Student: The target is polyhydroxyalkanoic acid synthase from Pseudomonadota, or possibly one domain of it.

Target sequence: MAEIFIQRDHTLGMEKARAVAAQWQKEAEEDWGMDCTYVANETNEKGEVQDRLNFERAGASGHLCVTATHLSMRLELGFLMASFKDKIEEKISSNLDKLLG

Starting minibinder, 92 residues: SYKKEVEEEAKKVRKRIEKKAKRLKKEHPGLSSEKIEKLLKEVDIALPLIVKAGNEAIDKGDSKEAAKIAKELLLVVQFLAFDYLDELVKSQ

Co-folded model of the target and the binder:
């Protein structure tokens, strides 16, 4: 089993962080065929307001969470996709950095 | 049906690869049309083989799991094709 976990601190605030999550959702759906569910305004374990984007398909599933100052992403890979874990992580990290500006 | 799901995913994979290739060629007109055409020919051979193998596995047993694996193979093809295209851009 292969898992990718990426975190970033940011200073965008919640409105712009939601725009990042929305763009991530669009790419996941259109370019990668993910089934997505967006949950707004939940309370995380630290008592902070967060939004959570869940995404799933055969071979890859996970979630992306945003707060006003933080973004985290967890991706679980199927056994075939796991062979490309490092390259996938590199591409995702680069894309997230681009979206965060 | 699971076979229909696999067949439709293969069609979507082909369209996504072609869409990305067209976008990158527009953004980078110097990209080799020959290398892009060769990639698409290889994809056009690989996808029907995966669909056929997936259909045979679906017929033999656990149809849900067989379809899941076939779709993951299709995702691998898409990832490799996307990576190849990205590397073509970098190598200019």
């Amino acid at each position: 089993m292969a898992e990718i976990f990426i975190q970033r601190d940011h200073t965008l605030g919640m409105e712009k962080a939601r725009a990042v999550a929305a763009q991530w959702q669009k790419e996941a759906e259109e370019d990668w065929g993910m089934d997505c569910t967006y949950v707004a305004n939940e309370t995380n374990e630290k008592g902070e307001v967060q939004d959570r984007l869940n995404f799933e398909r055969a071979g890859a599933s996970g979630h992306l969470c945003v707060t006003a100052t933080h973004l985290s992403m967890r991706l679980e890979l199927g056994f075939l996709m796991a062979s490309f874990k490092d390259k996938i992580e590199e591409k995702i990290s680069s894309n997230l950095d681009k979206l965060l500006g | 049906s699971y076979k229909k799901e696999v067949e439709e995913e293969a069609k979507k994979v082909r369209k996504r690869i072609e869409k990305k290739a067209k976008r990158l060629k527009k953004e980078h007109p110097g990209l080799s049309s020959e290398k892009i055409e060769k990639l698409l020919k290889e994809v056009d051979i690989a996808l029907p083989l995966i669909v056929k193998a997936g259909n045979e596995a679906i017929d033999k047993g656990d149809s849900k799991e067989a379809a899941k694996i076939a779709k993951e193979l299709l995702l691998v093809v898409q990832f490799l094709a996307f990576d190849y295209l990205d590397e073509l851009v970098k190598s200019q």

Where do they meet?

Tutor: The binder's helices 1 and 3 face a site made of helical residues such as W32, M81, F84 and K91, a strand carrying R57, and nearby loops. Structures and outcomes here are all computed, with no lab measurement. Each mutant is compared with the template, the best design so far.

Student: Would R to Y at position 16, E to R at 72 and L to F at 80 be a step backward for this binder?

Tutor: Yes, predicted binding worsens greatly. The binder's E72 hydrogen-bonds to the backbone of target F79, L80 and M81, which arginine fails to do. That is a plausible cause, though Y16 and F80, both still touching the target, may contribute.

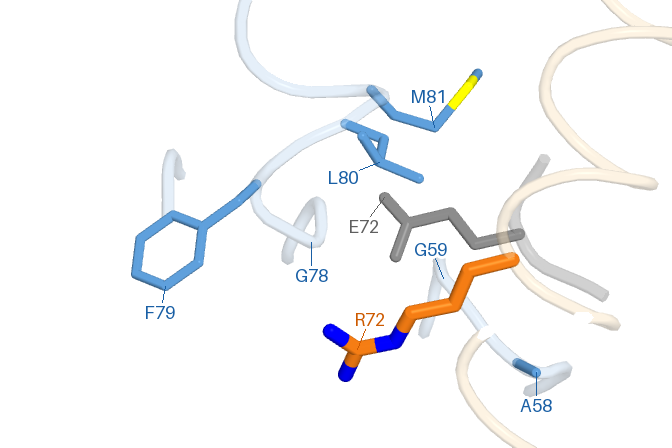
E to R at 72 near target G59 and F79 to M81, with the old side chain gray, the new orange and target residues blue. Only one of the repeated predictions is pictured each time, with dashes for its possible hydrogen bonds; the description keeps to bonds found in a majority of the models.

Student: Is binding preserved, improved or reduced following K to R at position 19?

Tutor: Preserved, in the prediction. Arginine on helix 1 adds a hydrogen bond to the target's E30 backbone, with no evident benefit.

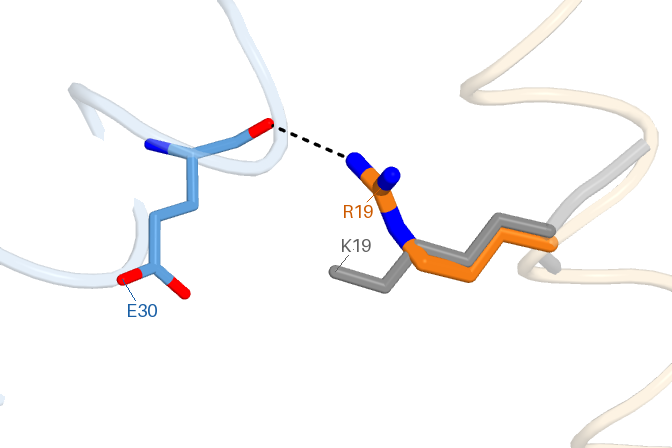
K to R at 19 with target E30.

Student: How would you classify Q to H at position 78?

Tutor: Detrimental to predicted affinity. Both side chains, on helix 3, bond to the target's D31 backbone and rest against W32, so the contacts don't explain it.

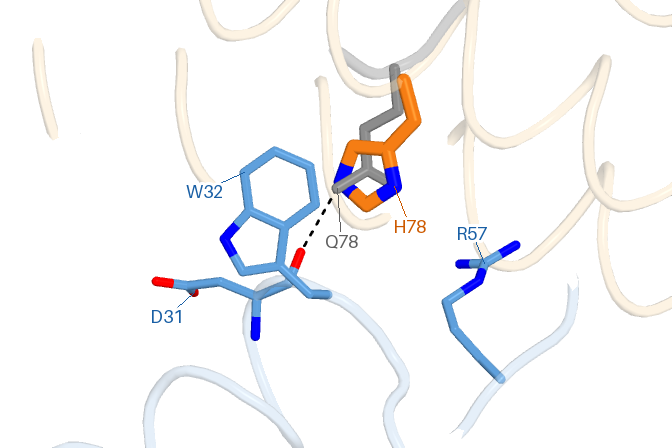
Q to H at 78 with target D31, W32 and R57.

Student: How is the favourability of binding affected by P to A at position 48?

Tutor: It is computed to be essentially unaffected. Neither side chain, on helix 2, steadily contacts the target.

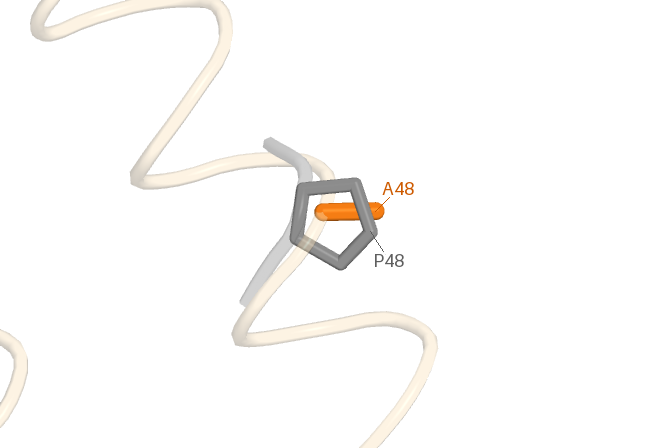
P to A at 48, with no target residue close enough to draw.

Student: Could R to L at position 16 give a tighter hold?

Tutor: Yes, a tighter predicted hold, and this becomes the template. Leucine keeps helix 1's contact with target D31 while removing a positive charge near target R57, probably easing repulsion. The binder's Q78 also gains a hydrogen bond to R57, although some contacts elsewhere lapse.

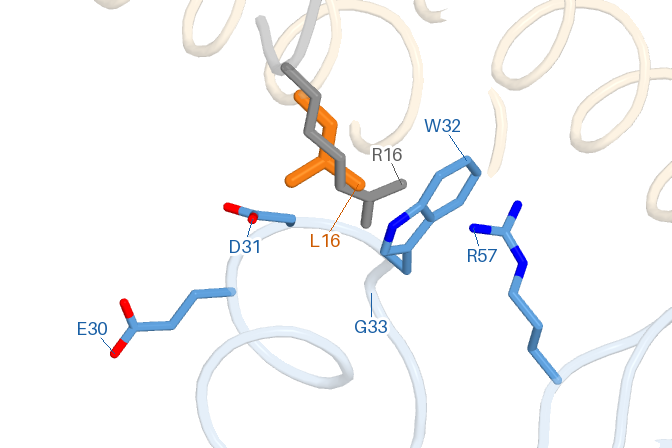
R to L at 16 with target D31 and R57.

Student: Which way does F to H at position 79 shift affinity?

Tutor: Downward; it likely drops sharply. The binder's F79, on helix 3, nestles among target M81, F84, I88, K87 and K91. Histidine loses both lysines and is probably too polar for this greasy pocket.

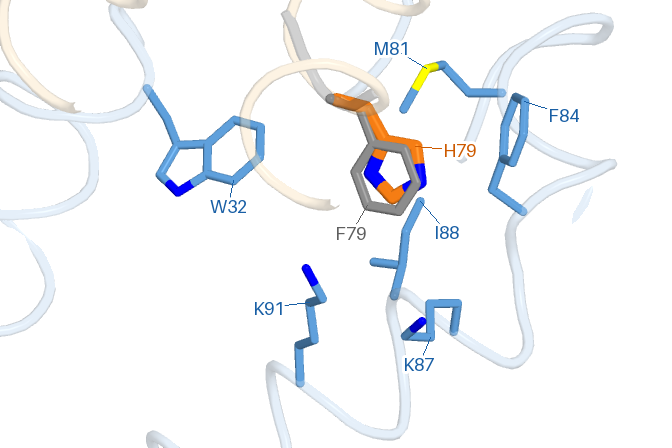
F to H at 79 with target M81, F84, K87, I88 and K91.

Student: Would L to K at position 49, K to L at 71 and Q to H at 78 be a step backward?

Tutor: No, a predicted step forward, and all three enter the template. Binder position 49 stays clear of the target, L71 meets target A58 as lysine did, and H78 keeps glutamine's partners. The binder's F79 regains target W32. No edit can take sole credit, especially as H78 hurt by itself in the starting design.

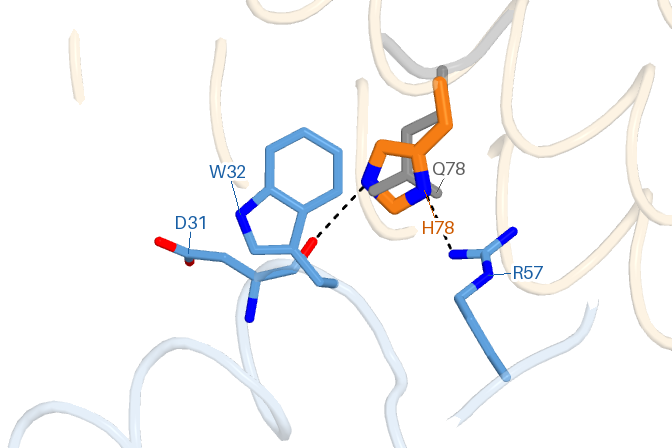
Q to H at 78 with target D31, W32 and R57.

Student: Is binding preserved, improved or reduced following F to N at position 79?

Tutor: Greatly reduced in the prediction, with no reliable placement of the binder. Small, polar asparagine presumably cannot replace the ring in the pocket.

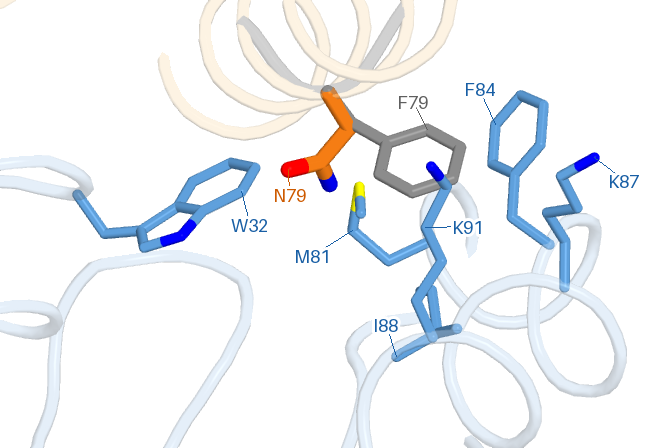
F to N at 79, laid onto the template's pose, with target W32, M81, F84 and I88.

Student: How would you classify K to R at position 19, E to Q at 27 and K to Q at 68?

Tutor: Neutral for predicted affinity. The binder's R19 bonds to the target's E30 backbone, Q27 makes no steady contact, and Q68 only grazes target A58 and G59.

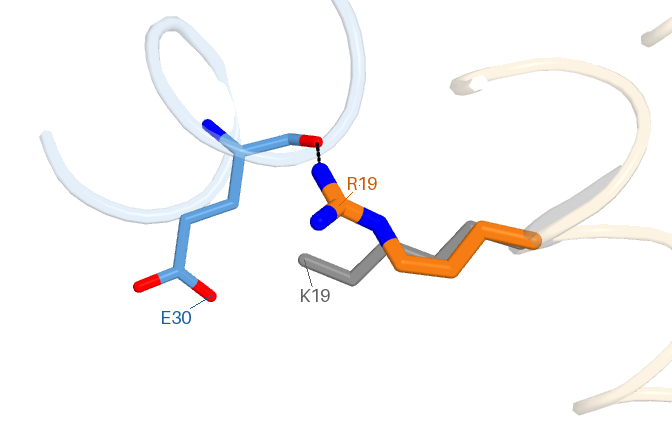
K to R at 19 with target E30.

Student: How does K to R at position 19 alone affect favourability on this template?

Tutor: The prediction hardly moves. A glancing contact with target E30 becomes a backbone hydrogen bond, perhaps too exposed to water to matter.

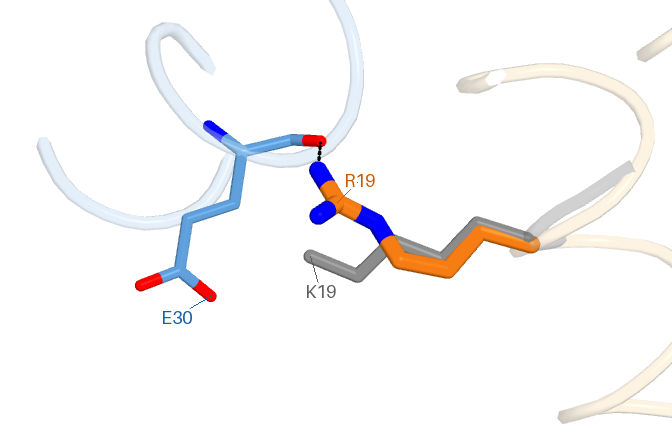
K to R at 19 beside target E30.

Student: Could F to I at position 79 give a tighter hold?

Tutor: No, a much looser predicted hold. Isoleucine retains only target W32 and I88, and the binder's E72 loses target M81. Together with histidine and asparagine, this suggests the pocket needs a large, flat, nonpolar ring.

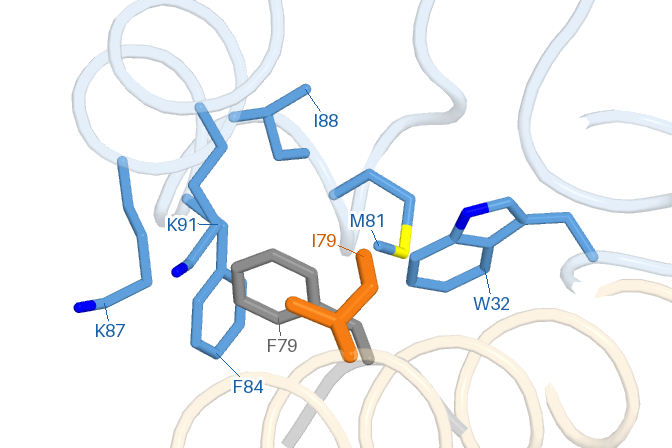
F to I at 79 with target W32, M81, F84 and I88.

Student: Which way do L to W at position 74, L to H at 75 and D to E at 83 shift affinity?

Tutor: Downward; it likely drops. On helix 3, W74 just brushes target R57, as leucine did. H75 gains a bond to the target's A58 backbone but loses W32 and G59, while E83 keeps the salt bridge to target K91 and loses the one to K87. Either loss could matter.

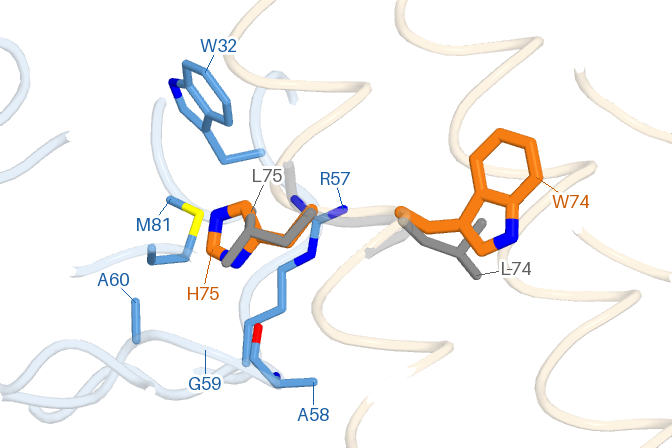
L to H at 75 and L to W at 74 with target W32, R57, A58 and M81.

Student: Would I to V at position 69 be a step backward?

Tutor: No, the prediction is more like standing still. Both side chains merely skim target L80.

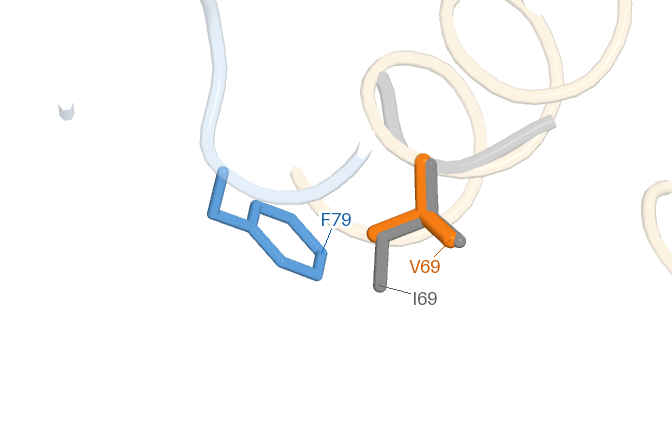
I to V at 69 with target F79.

Student: Is binding preserved, improved or reduced following E to P at position 9?

Tutor: Predicted to be preserved. Helix 1 loses its salt bridge to target R57, and the binder's K12 lets go of target G33, so both contacts seem dispensable.

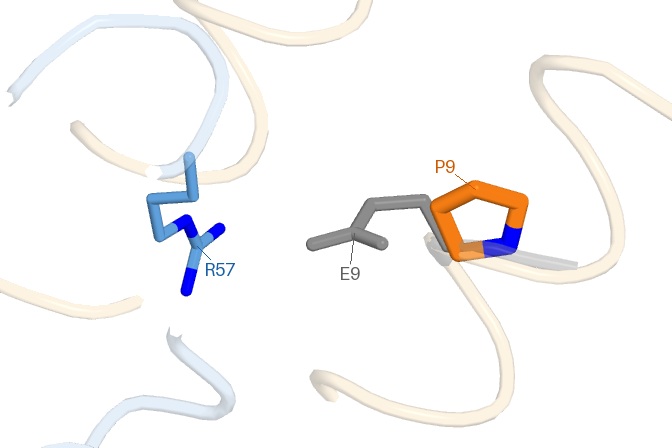
E to P at 9 with target R57.

Student: How would you classify E to R at position 72, L to K at 75 and F to M at 82?

Tutor: Strongly detrimental in the prediction, which finds no dependable arrangement. The edits remove the glutamate that bonds to the target's backbone, put a positive charge near target R57, and take a ring away from target D31 and W32. Their shares cannot be separated.

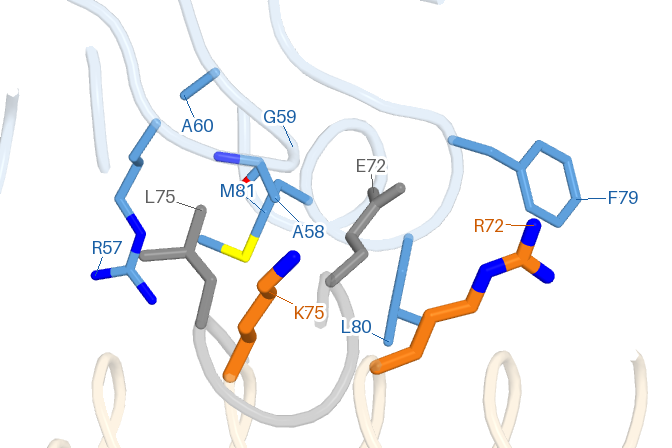
L to K at 75 and E to R at 72 with target R57, G59, L80 and M81.

Student: How is favourability affected by L to R at position 16, L to K at 73 and H to Q at 78?

Tutor: It is computed to fall steeply. The binder's R16 returns positive charge near target R57, Q78 lacks histidine's bond to that arginine, and K73 sets a charged side chain against greasy target L80. All could contribute.

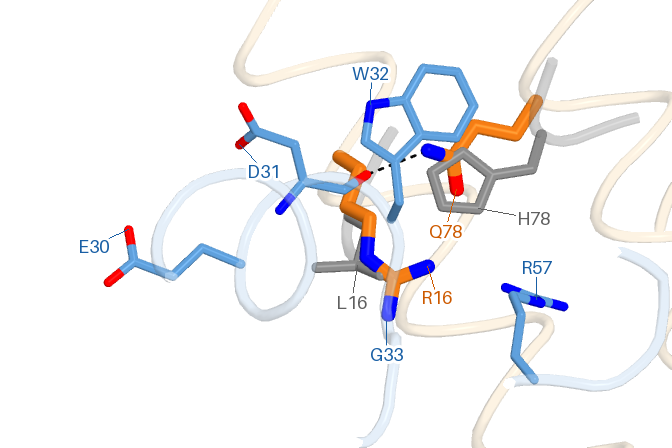
L to R at 16 and H to Q at 78 with target D31, W32 and R57.

Student: Could H to D at position 78 give a tighter hold?

Tutor: No, a far looser predicted hold. Aspartate forms a salt bridge with target R57 but gives up the D31 backbone bond and W32, and the binder's L75 and F79 also lose W32. Unlike histidine or glutamine, it has no side-chain hydrogen to donate to a backbone carbonyl, which may explain this.

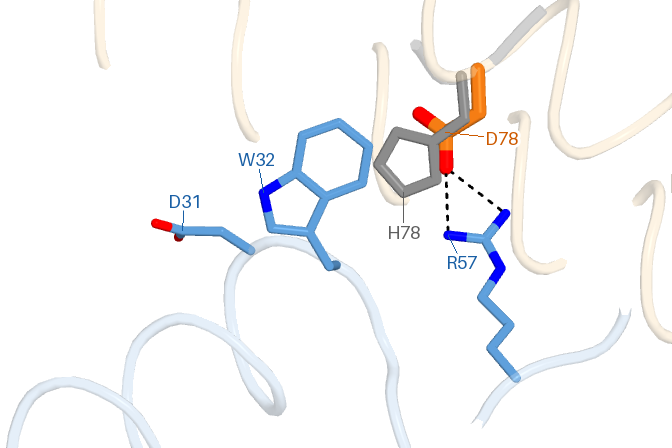
H to D at 78 with target D31, W32 and R57.

Student: Which way does K to H at position 12 shift affinity?

Tutor: Neither way; it is likely unchanged. Helix 1's hydrogen bond to the target's G33 backbone fades to a light touch, again looking dispensable.

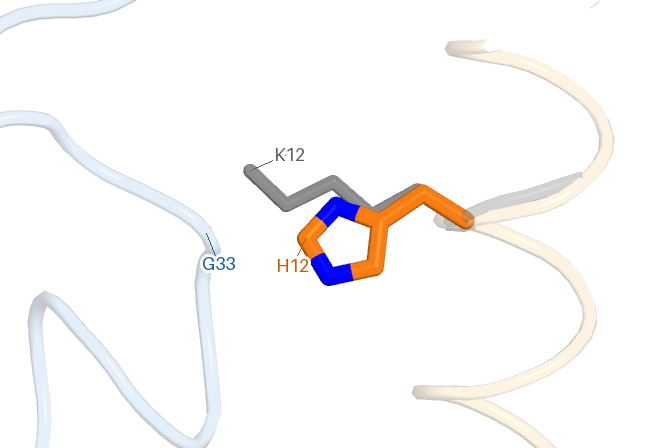
K to H at 12 with target G33.

Student: Would E to Q at position 72, L to M at 75 and F to N at 79 be a step backward?

Tutor: Yes, predicted binding worsens greatly, and the binder's position becomes uncertain. N79 did that alone, so this says little about Q72 or M75.

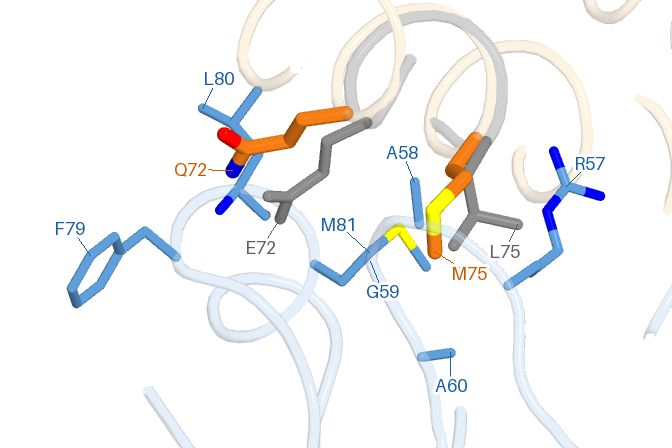
E to Q at 72 and L to M at 75, laid onto the template's pose, with target R57, G59 and M81.

Student: Which design is best overall?

Tutor: The one carrying R to L at 16, L to K at 49, K to L at 71 and Q to H at 78. It is predicted to bind far better than the start, with a confidently modelled interface.

Final sequence: SYKKEVEEEAKKVRKLIEKKAKRLKKEHPGLSSEKIEKLLKEVDIALPKIVKAGNEAIDKGDSKEAAKIALELLLVVHFLAFDYLDELVKSQ

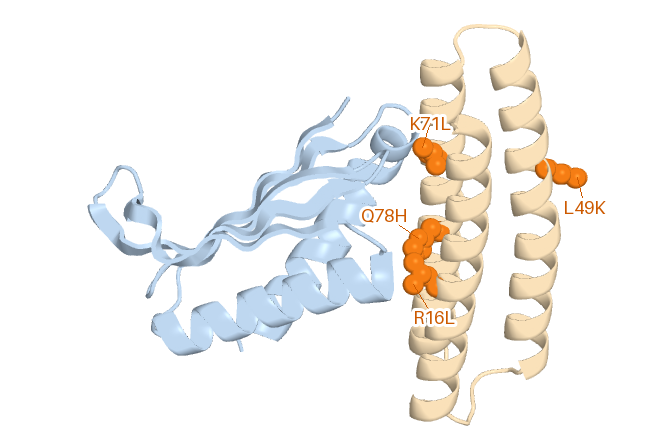
The final complex, target pale blue and binder pale orange, with side chains that differ from the start as orange spheres.

Student: So what does this target want from a binder?

Tutor: The predictions favor an interface carried by helix 3. The clearest need is phenylalanine at binder position 79, among target W32, M81, F84 and I88. Position 78 appears to need a hydrogen-bond donor for the target's D31 backbone that also rests against W32. On helix 1, leucine beats arginine at 16, near target R57.

Less certainly, since they changed only in combinations, the predictions favor binder E72 for the backbone of target F79 to M81, nonpolar L73, L75 and F82, and D83 for target K87 and K91. Binder positions 9, 12, 19, 48 and 69 tolerate the edits tried. Avoid smaller or polar side chains at 79, aspartate at 78, and probably positive charge at 16, 72, 73 or 75.